Researcher: What is the target, and where does the binder sit on it?

Modeller: It is an antirestriction protein from Enterobacterales, possibly just one domain. The binder, an antibody Fv, covers a largely helical surface and its neighbouring loops. All structures and binding effects here are computed, not measured.

Researcher: The target sequence is: MNHTTTPVTASPVPDRQRLNFWPKHFGKIPQWMLLEPRAFAWMDRLCEAYRGEYWNYYALSNGGAFIAPDSEDKWAVFNKLNGNSAEMSSETAGISVCLLNWSHHACRTGSSAMSEHYYRLREFALSHPESSAIMHIID

The starting design is: VH: EVQLQQSGAELARPGASVKLSCKASGYPSPFRRIQWVKQRPGQGLEWIGAINFSNGTTRYIQNFKGKATLTADKSSSTAYMQLSSLASEDSAVYYCARAFLGLVGPPFMYWGQGTSVTVSS VL: DIVMTQSPASLSMAIGEKVTIRCITSTDIKDDLNWYQQKPGEPPKLLISEGLFLYPGVPSRFSSSGYGTDFVFTIENMLSEDVADYYCLQAYEKPKTFGGGTKLEIK

Backbone model:
């Protein structure tokens, strides 16, 4: 018997709740305060045009979370680790950055909570309209 | 949990070919990429290349292009490395390894036990 | 390719002494350096992961510092169980490259 799972949805975090975002979603993960600056560092590594945009925060219906630049621009993204490039929206660039950042932090810390964040965001990414670009960049 | 089981030792003559295997088992997450590392006796580690199980894509360091050929059998979760035109400098232990979550970026977390290849006349 | 120059190639130390191993990279890799320990007949074991984090379960006498191109690996108070080969690895860009290794022995 096959059942359709409910699609994972993303909800913007309101400005008044931004202060709580990191401790709420990541507070049990070792060194979680490094997650945001390392996300910015990942974006800088992947995209030469990045100039430090404002970032929006998102909560996922499956308990995951991610951040993405607040921009309507398309980004030319290149991952030096695999040699893959893609053009993608700001939301998709944010998802890609966070998948890289979550997975590297999970490896670094051995945290199962961090690994779970990676899998939850990956679930969202697989159903995303730009899924092929995301999967190509993080490959 | 994640285990990489490599094939047994190989003894070969110069000019021959050998095919090494690396079987992945016991993983709870998608298993996508196997990387290979060479270590000559008493010497350091040298990255050879990687293969992605999902699409068969390979990458090699320049020194191993034409020497090593990486393939994979997705159905058996086994990666293979064929070494051709063997010479004495190919005598080494060859490791297969996997980064966290099978991604190329994170450091190698899981290593096979190594396969010794000895090339002698 | 990023060249990793590791020194010294070998080192003999007495128990209780401080061990220092250096890794120099040909280009800026930020802090994306890893350190591995390899005992005879065994595959390498991760000691320090990218960002110079001590990997969980590794004794606190191991550490690393540096940024950019110049990195140091340290063992405080060497023990006999630390006899091994040590390697740095950059994971900043493809291909991943190792240092030449340092053989650590008891004096």
């Amino acid at each position: 018997m096959n059942h359709t799972t409910t699609p994972v949805t993303a909800s913007p975090v309101p400005d008044r709740q931004r202060l709580n975002f990191w401790p709420k979603h990541f507070g049990k993960i070792p060194q979680w305060m490094l997650l945001e600056p390392r996300a910015f560092a990942w974006m800088d590594r992947l995209c030469e045009a990045y100039r430090g945009e404002y970032w929006n925060y998102y909560a996922l219906s499956n308990g995951g979370a991610f951040i993405a630049p607040d921009s309507e621009d398309k980004w030319a993204v290149f991952n030096k680790l695999n040699g893959n490039s893609a053009e993608m929206s700001s939301e998709t660039a944010g998802i890609s950055v966070c998948l890289l950042n979550w997975s590297h932090h999970a490896c670094r810390t051995g945290s199962s909570a961090m690994s779970e964040h990676y899998y939850r965001l990956r679930e969202f990414a697989l159903s995303h309209p730009e899924s092929s670009a995301i999967m190509h960049i993080i490959d | 949990e994640v285990q990489l089981q490599q094939s047994g030792a190989e003894l070969a003559r110069p000019g021959a070919s050998v095919k090494l295997s690396c079987k992945a088992s016991g993983y709870p997450s998608p298993f996508r990429r196997i990387q290979w590392v060479k270590q000559r006796p008493g010497q350091g580690l040298e990255w050879i290349g990687a293969i992605n199980f999902s699409n068969g894509t390979t990458r090699y360091i320049q020194n191993f292009k034409g020497k090593a050929t990486l393939t994979a059998d997705k159905s058996s979760s086994t990666a293979y490395m064929q070494l051709s035109s063997l010479a004495s400098e190919d005598s080494a232990v060859y490791y297969c390894a996997r980064a966290f979550l099978g991604l190329v970026g994170p450091p190698f977390m899981y290593w096979g036990q190594g396969t010794s290849v000895t090339v002698s006349s | 390719d990023i060249v990793m120059t590791q020194s010294p190639a070998s080192l003999s130390m007495a128990i209780g002494e401080k061990v220092t191993i250096r890794c120099i990279t040909s280009t800026d890799i930020k802090d994306d350096l890893n350190w591995y320990q390899q005992k005879p007949g065994e595959p390498p074991k991760l000691l320090i992961s990218e960002g110079l984090f001590l990997y969980p379960g590794v004794p606190s006498r191991f550490s690393s510092s540096g940024y950019g191109t110049d990195f140091v690996f340290t063992i405080e108070n060497m023990l006999s169980e630390d006899v091994a080969d040590y390697y740095c690895l950059q994971a900043y860009e493809k291909p991943k490259t190792f240092g030449g290794g340092t053989k650590l022995e008891i004096k």

Modeller: Numbering is sequential along each chain. Binder residues carry HC or LC, for heavy or light chain, and unprefixed residues are the target's. Initially, HC CDR3 lies against the helices bearing Cys107 and Tyr119, while LC Asp31, LC Asp32 and LC Glu50 pair with Arg38, Arg45 and Arg108.

Researcher: Is HC Pro30Thr with LC Glu93Ile a gain or a loss for binding?

Modeller: A large predicted loss. In the starting design, HC Pro30 rests on Tyr119 and LC Glu93 on Lys80. The variant has no reliable pose, so its contacts are unknown. Losing proline's rigidity or an acid beside a lysine could each matter.

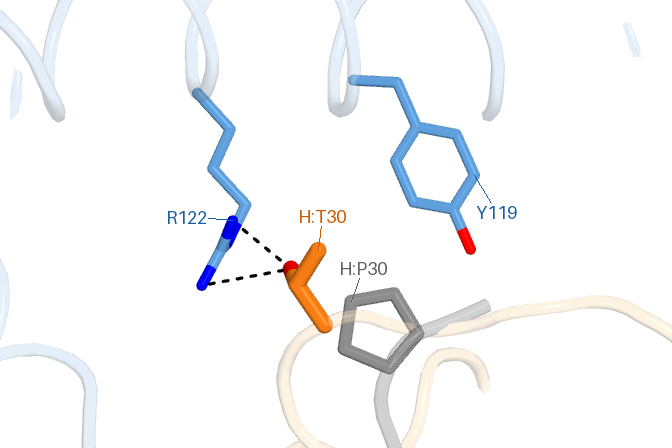
HC Pro30Thr near Tyr119 and Arg122, with the old side chain gray, the new one orange and target residues blue. Throughout, dashed lines are the polar contacts of just the one model drawn; the text counts only contacts that most of the models share.

Researcher: Does HC Val104Pro with LC Tyr92Glu help or harm?

Modeller: It is predicted to harm binding badly. HC Val104 only grazes Leu81, Asn82 and Asp139, while LC Tyr92 lies against Arg45 and hydrogen-bonds to it through the backbone. Glutamate might seem a natural partner for arginine, but no trustworthy pose emerges, and neither mutation can be blamed alone.

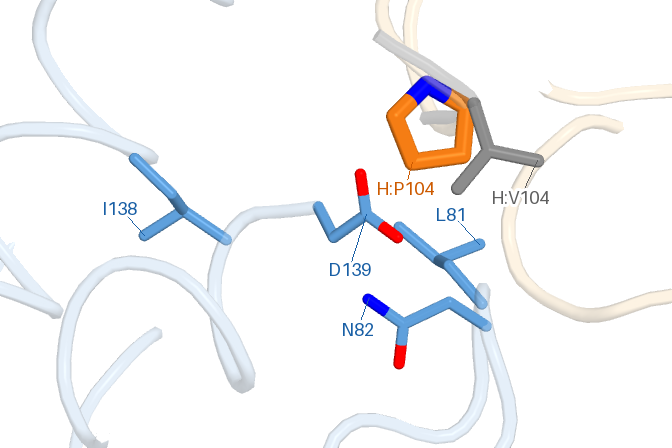
HC Val104Pro beside Leu81, Asn82, Ile138 and Asp139.

Researcher: Does HC Leu101Pro, with LC Asp32Tyr, LC Phe53Leu and LC Glu93Tyr, outperform the working design?

Modeller: No, it underperforms heavily in the prediction. The mutations disturb HC Leu101 on Ser103, Tyr118 and Tyr119, the LC Asp32 salt bridge to Arg45, LC Phe53 on Gln31, Leu34 and Arg108, and LC Glu93 on Lys80. The pose becomes uncertain, perhaps because so many supports change together.

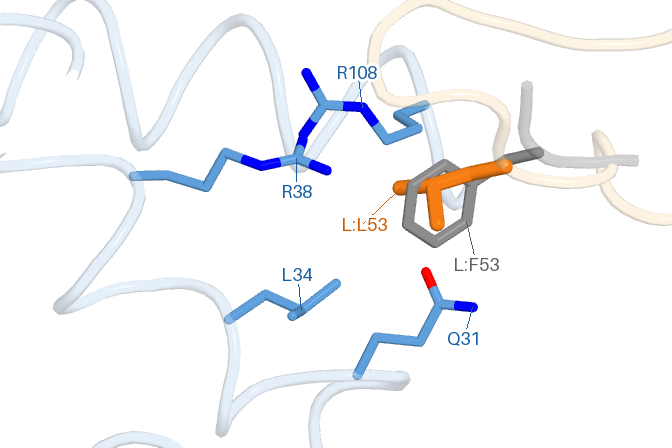
LC Phe53Leu among Gln31, Leu34, Arg38 and Arg108.

Researcher: Could HC Gly102Pro with HC Met109Leu give a tighter hold?

Modeller: Yes, a much tighter predicted hold, and this becomes the working design. HC Gly102 has no stable contact, and proline merely brushes Tyr119. HC Leu109 gives up methionine's contact with Cys107. Nearby, though, HC Phe100 reaches Gly110, and HC Leu101 adds Ala106 and Cys107. Proline may stiffen the loop in a useful shape, although its effect is not isolated.

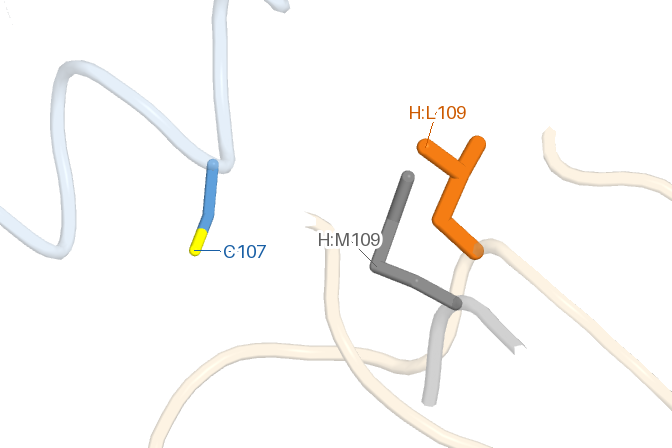
HC Met109Leu near Cys107.

Researcher: Would HC Phe100Tyr, with LC Glu50Gly, LC Tyr55Leu and LC Pro56Ala, leave binding unaffected?

Modeller: No, predicted binding drops sharply. HC Tyr100 keeps Ala106 and Cys107 but loses Gly110 and Ser111. LC Leu55 still meets Arg108, and LC Ala56 trades Thr109 packing for a backbone hydrogen bond to Arg108. My main suspect is LC Gly50, which has no side chain to replace glutamate's hydrogen bond to His104 or its salt bridge to Arg108.

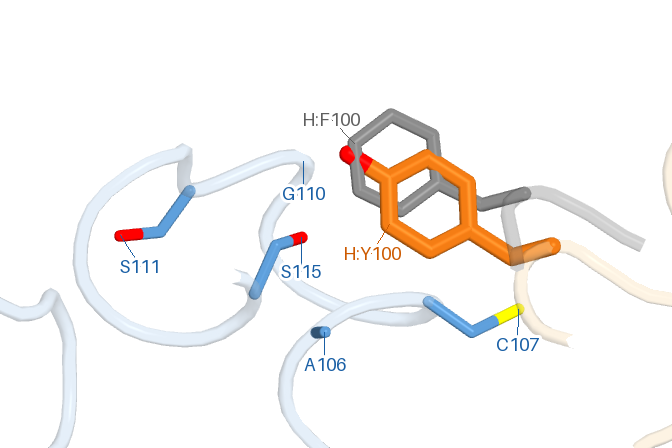
HC Phe100Tyr beside Ala106, Cys107, Gly110 and Ser111.

Researcher: How do you rate LC Ser49Glu with LC Phe53Trp?

Modeller: Very harmful to modelled binding. Both original residues lie against Arg108, and LC Ser49, a framework residue, also hydrogen-bonds to its backbone. Two larger side chains may crowd that spot despite glutamate's complementary charge, but there is no dependable pose to confirm this.

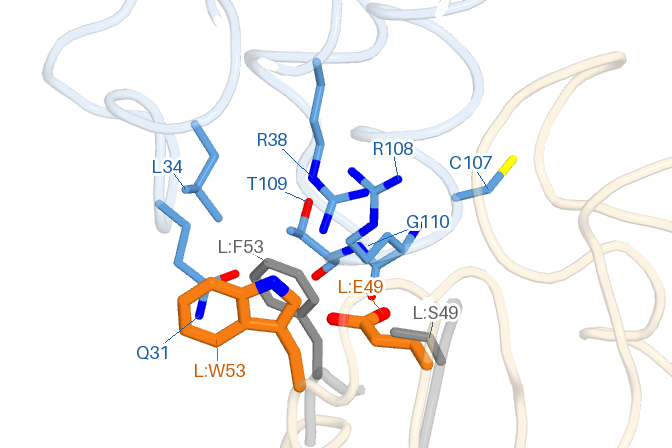
LC Ser49Glu and LC Phe53Trp, laid onto the earlier design's pose, near Gln31, Leu34, Arg38 and Arg108.

Researcher: Is HC Phe100Leu and HC Leu103Thr, with LC Phe53Tyr and LC Lys94Tyr, a gain or a loss?

Modeller: A predicted gain, and all four enter the working design. HC Thr103 keeps leucine's contacts with Ser103 and Tyr118, adds the target's Leu100 and hydrogen-bonds to Tyr118. LC Tyr53 leaves Gln31 and Leu34, stays on Arg108 and hydrogen-bonds to Arg38. HC Leu100 retains only Ala106, while LC Tyr94 loses Leu81 but keeps Asn82 and the backbone bond to Lys80. The new hydroxyls at HC 103 and LC 53 plausibly help by finding polar partners, but the credit belongs to the set.

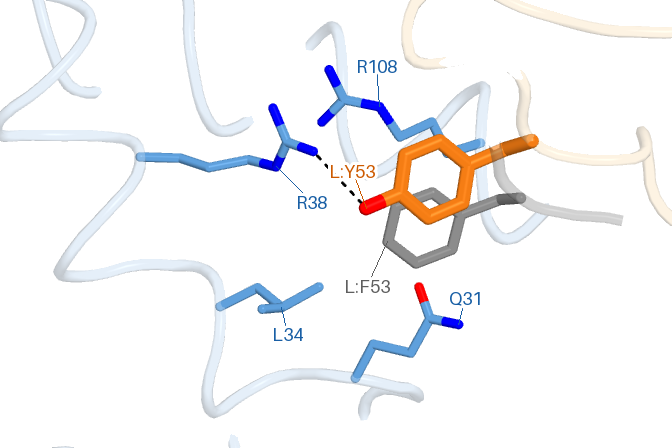
LC Phe53Tyr among Gln31, Leu34, Arg38 and Arg108.

Researcher: Does HC Val104Pro with HC Pro106Leu help or harm?

Modeller: Neither, by the prediction, so the working design stays. HC Val104 now makes a backbone hydrogen bond with Ile138. Proline, which has no amide hydrogen, loses that bond but makes one to His104 and still packs against Leu81, Ile138 and Asp139. HC Leu106 touches Ser103 and His104, as proline does. So HC Val104Pro, part of an earlier heavy loss, is tolerated in this setting.

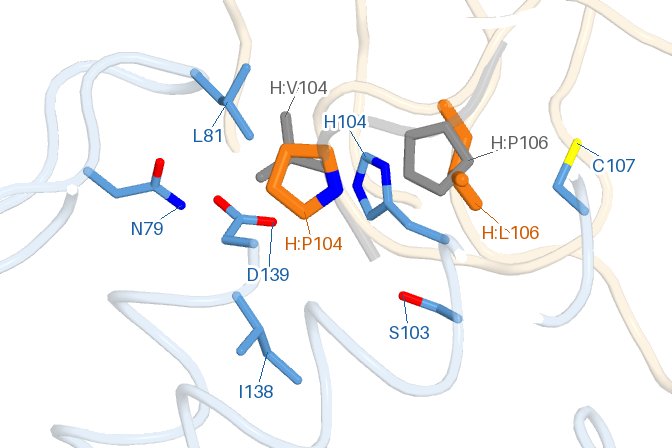
HC Val104Pro and HC Pro106Leu near Leu81, Ser103, His104 and Ile138.

Researcher: Does HC Leu101Ile with HC Gly105Leu outperform the working design?

Modeller: No, they are predicted to perform alike, and neither mutation is kept. Isoleucine preserves leucine's contacts with Ser103, Ser115, Tyr118 and Tyr119 and adds Cys107, as suits a similar hydrophobic side chain. HC Leu105 settles against Leu81, which glycine hardly reaches. Losses elsewhere, including the HC Arg59 hydrogen bond to Asn84, may offset these additions.

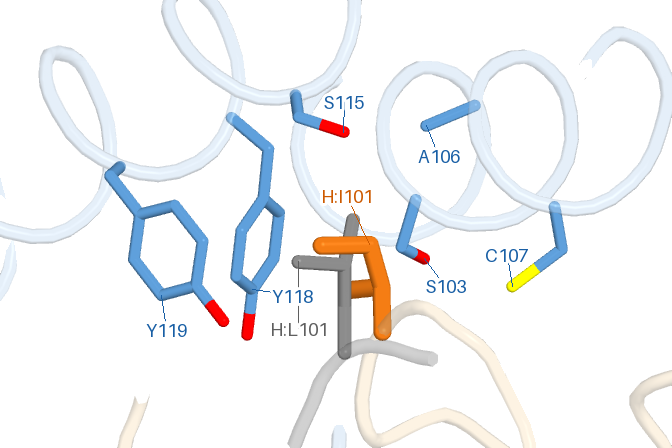
HC Leu101Ile among Ser103, Cys107, Ser115, Tyr118 and Tyr119.

Researcher: Could HC Gly105Arg with LC Glu93Gln give a tighter hold?

Modeller: No, a far looser one is expected. HC Arg105 reaches Trp42, Leu81 and His104, but puts a positive charge close to Arg45. LC Gln93 lacks glutamate's charge and only skims Lys80 and Leu81. Since leucine is tolerated at HC 105, charge seems a likelier problem there than size alone, and the weakened Lys80 contact may contribute.

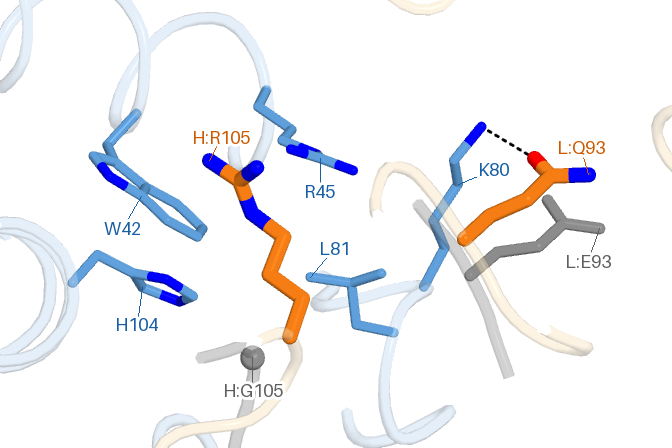
HC Gly105Arg and LC Glu93Gln near Trp42, Arg45, Lys80 and His104.

Researcher: Would HC Thr103Gln, with LC Tyr53Phe, LC Leu54Pro and LC Tyr94Ser, leave binding unaffected?

Modeller: No, computed binding drops. HC Gln103 actually extends threonine's contacts, reaching Leu99 and Ile138 and adding hydrogen bonds to Ser103 and the Leu99 backbone. However, LC Phe53 cannot hydrogen-bond to Arg38, LC Ser94 loses the packing on Asn82, and HC Pro102 comes away from Arg122. LC 54 scarcely meets Arg108 either way. The losses apparently outweigh glutamine's extra contacts.

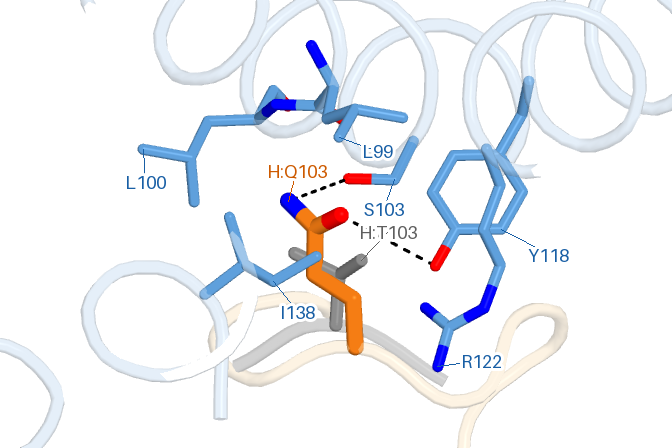
HC Thr103Gln among Leu99, Leu100, Ser103, Tyr118 and Ile138.

Researcher: How do you rate HC Arg32Phe with HC Pro106Leu?

Modeller: Beneficial in the prediction, and both join the working design. Neither residue at HC 32 holds a steady target contact, and HC Leu106 covers the same Ser103 and His104 as proline. HC Leu100 gains Cys107, while HC Thr103 loses its packing on Tyr118. These contacts do not explain the gain. HC Pro106Leu also appears in an earlier neutral pair, so HC Phe32 may act indirectly, but that is unproven.

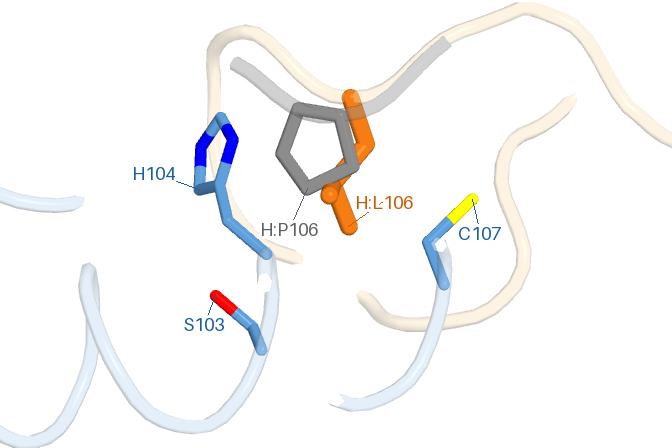
HC Pro106Leu beside Ser103, His104 and Cys107.

Researcher: Is HC Leu101Ser with HC Val104Ala a gain or a loss?

Modeller: A predicted loss. Of leucine's partners Ser103, Ser115, Tyr118 and Tyr119, serine keeps only Tyr118. Alanine retains Leu81 and the backbone bonds to His104 and Ile138, but loses valine's packing on Asn82, Ile138 and Asp139. The smaller side chains probably leave both patches underfilled.

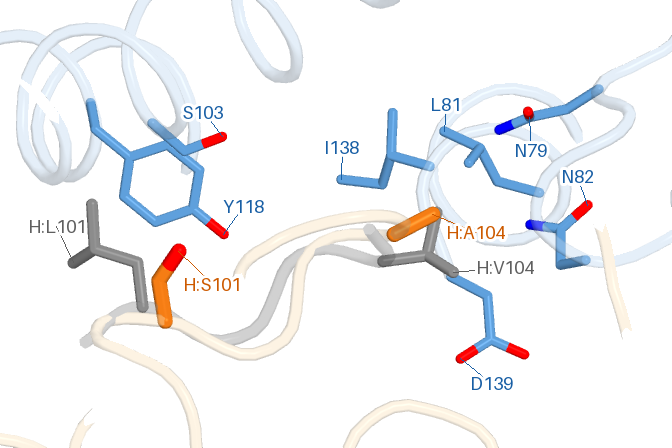
HC Leu101Ser and HC Val104Ala near Leu81, Ser103, Tyr118 and Ile138.

Researcher: Does HC Thr103Phe with LC Leu54Phe help or harm?

Modeller: It harms predicted binding greatly. HC Phe103 loses threonine's contact with Ser103 and hydrogen bond to Tyr118. It stays on the target's Leu100 but turns toward Leu81, His104, Ile138 and Asp139, and HC Val104 loses Leu81. LC Phe54 gives up only a faint contact with Arg108. I suspect the ring at HC 103 intrudes on its neighbour's space.

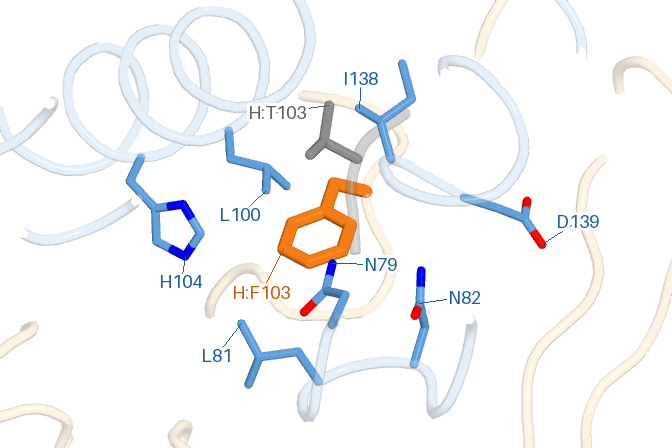
HC Thr103Phe among Leu81, Leu100, His104, Ile138 and Asp139.

Researcher: Does HC Asn52Ile and HC Leu101Asp, with LC Tyr53Ser and LC Tyr94Phe, outperform the working design?

Modeller: No, it is predicted to underperform. HC Ile52 still touches Asp139 but cannot make asparagine's hydrogen bond, and the HC Arg33 salt bridge to Asp139 also disappears. HC Asp101 gains a hydrogen bond to Tyr119, but loses Ser115 and places a charge against aromatic rings. LC Ser53 loses the Arg38 bond and most contact with Arg108, while LC Phe94 preserves tyrosine's contacts. The lost polar pairings are a plausible cause.

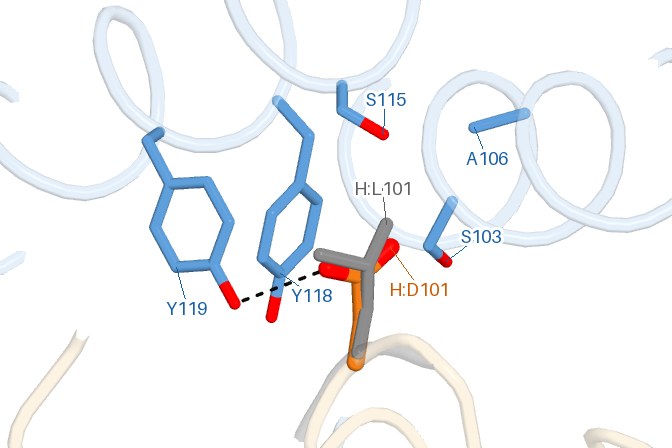
HC Leu101Asp near Ser103, Ser115, Tyr118 and Tyr119.

Researcher: Which design is best overall?

Modeller: The one carrying HC Arg32Phe, HC Phe100Leu, HC Gly102Pro, HC Leu103Thr, HC Pro106Leu, HC Met109Leu, LC Phe53Tyr and LC Lys94Tyr. It is predicted to bind far better than the start, with a confidently modelled interface.

Its sequence is: VH: EVQLQQSGAELARPGASVKLSCKASGYPSPFFRIQWVKQRPGQGLEWIGAINFSNGTTRYIQNFKGKATLTADKSSSTAYMQLSSLASEDSAVYYCARALLPTVGLPFLYWGQGTSVTVSS VL: DIVMTQSPASLSMAIGEKVTIRCITSTDIKDDLNWYQQKPGEPPKLLISEGLYLYPGVPSRFSSSGYGTDFVFTIENMLSEDVADYYCLQAYEYPKTFGGGTKLEIK

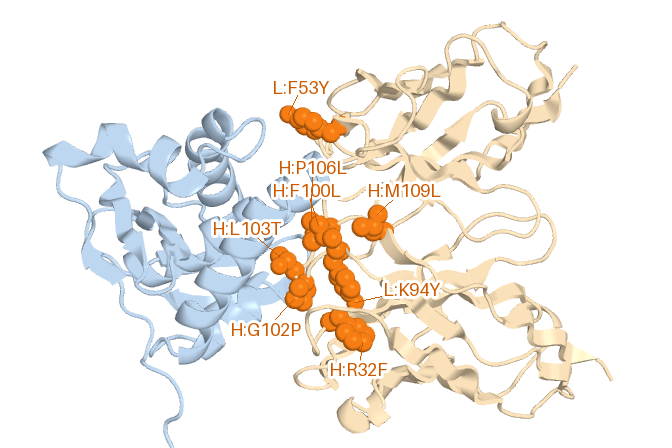
The whole final complex, with the target pale blue, the binder pale orange and side chains that differ from the start as orange spheres.

Researcher: What does this target want from a binder?

Modeller: The predictions favor a closely fitted HC CDR3 surrounded by polar pairings, although every variant combines mutations, so individual preferences are inferred. That loop suits leucine or isoleucine at HC 101 against Tyr118 and Tyr119, proline at HC 102, threonine at HC 103 bonding to Tyr118, and valine at HC 104 against Leu81 and Ile138. Leucines at HC 100 and HC 106 cover the helix from Ser103 to Cys107.

Around it, they favor acids at LC 32 and LC 50 for Arg45 and Arg108, tyrosine at LC 53 for Arg38, and HC Arg33 and HC Asn52 for Asp139. The Lys80 to Asn82 loop suits LC Tyr92, LC Glu93 and an aromatic at LC 94.

They disfavor a positive charge at HC 105 near Arg45, a bulky ring at HC 103, small polar or charged residues at HC 101, enlarging LC 49 and LC 53 together, and stripping away the polar partners of Arg108 or Asp139.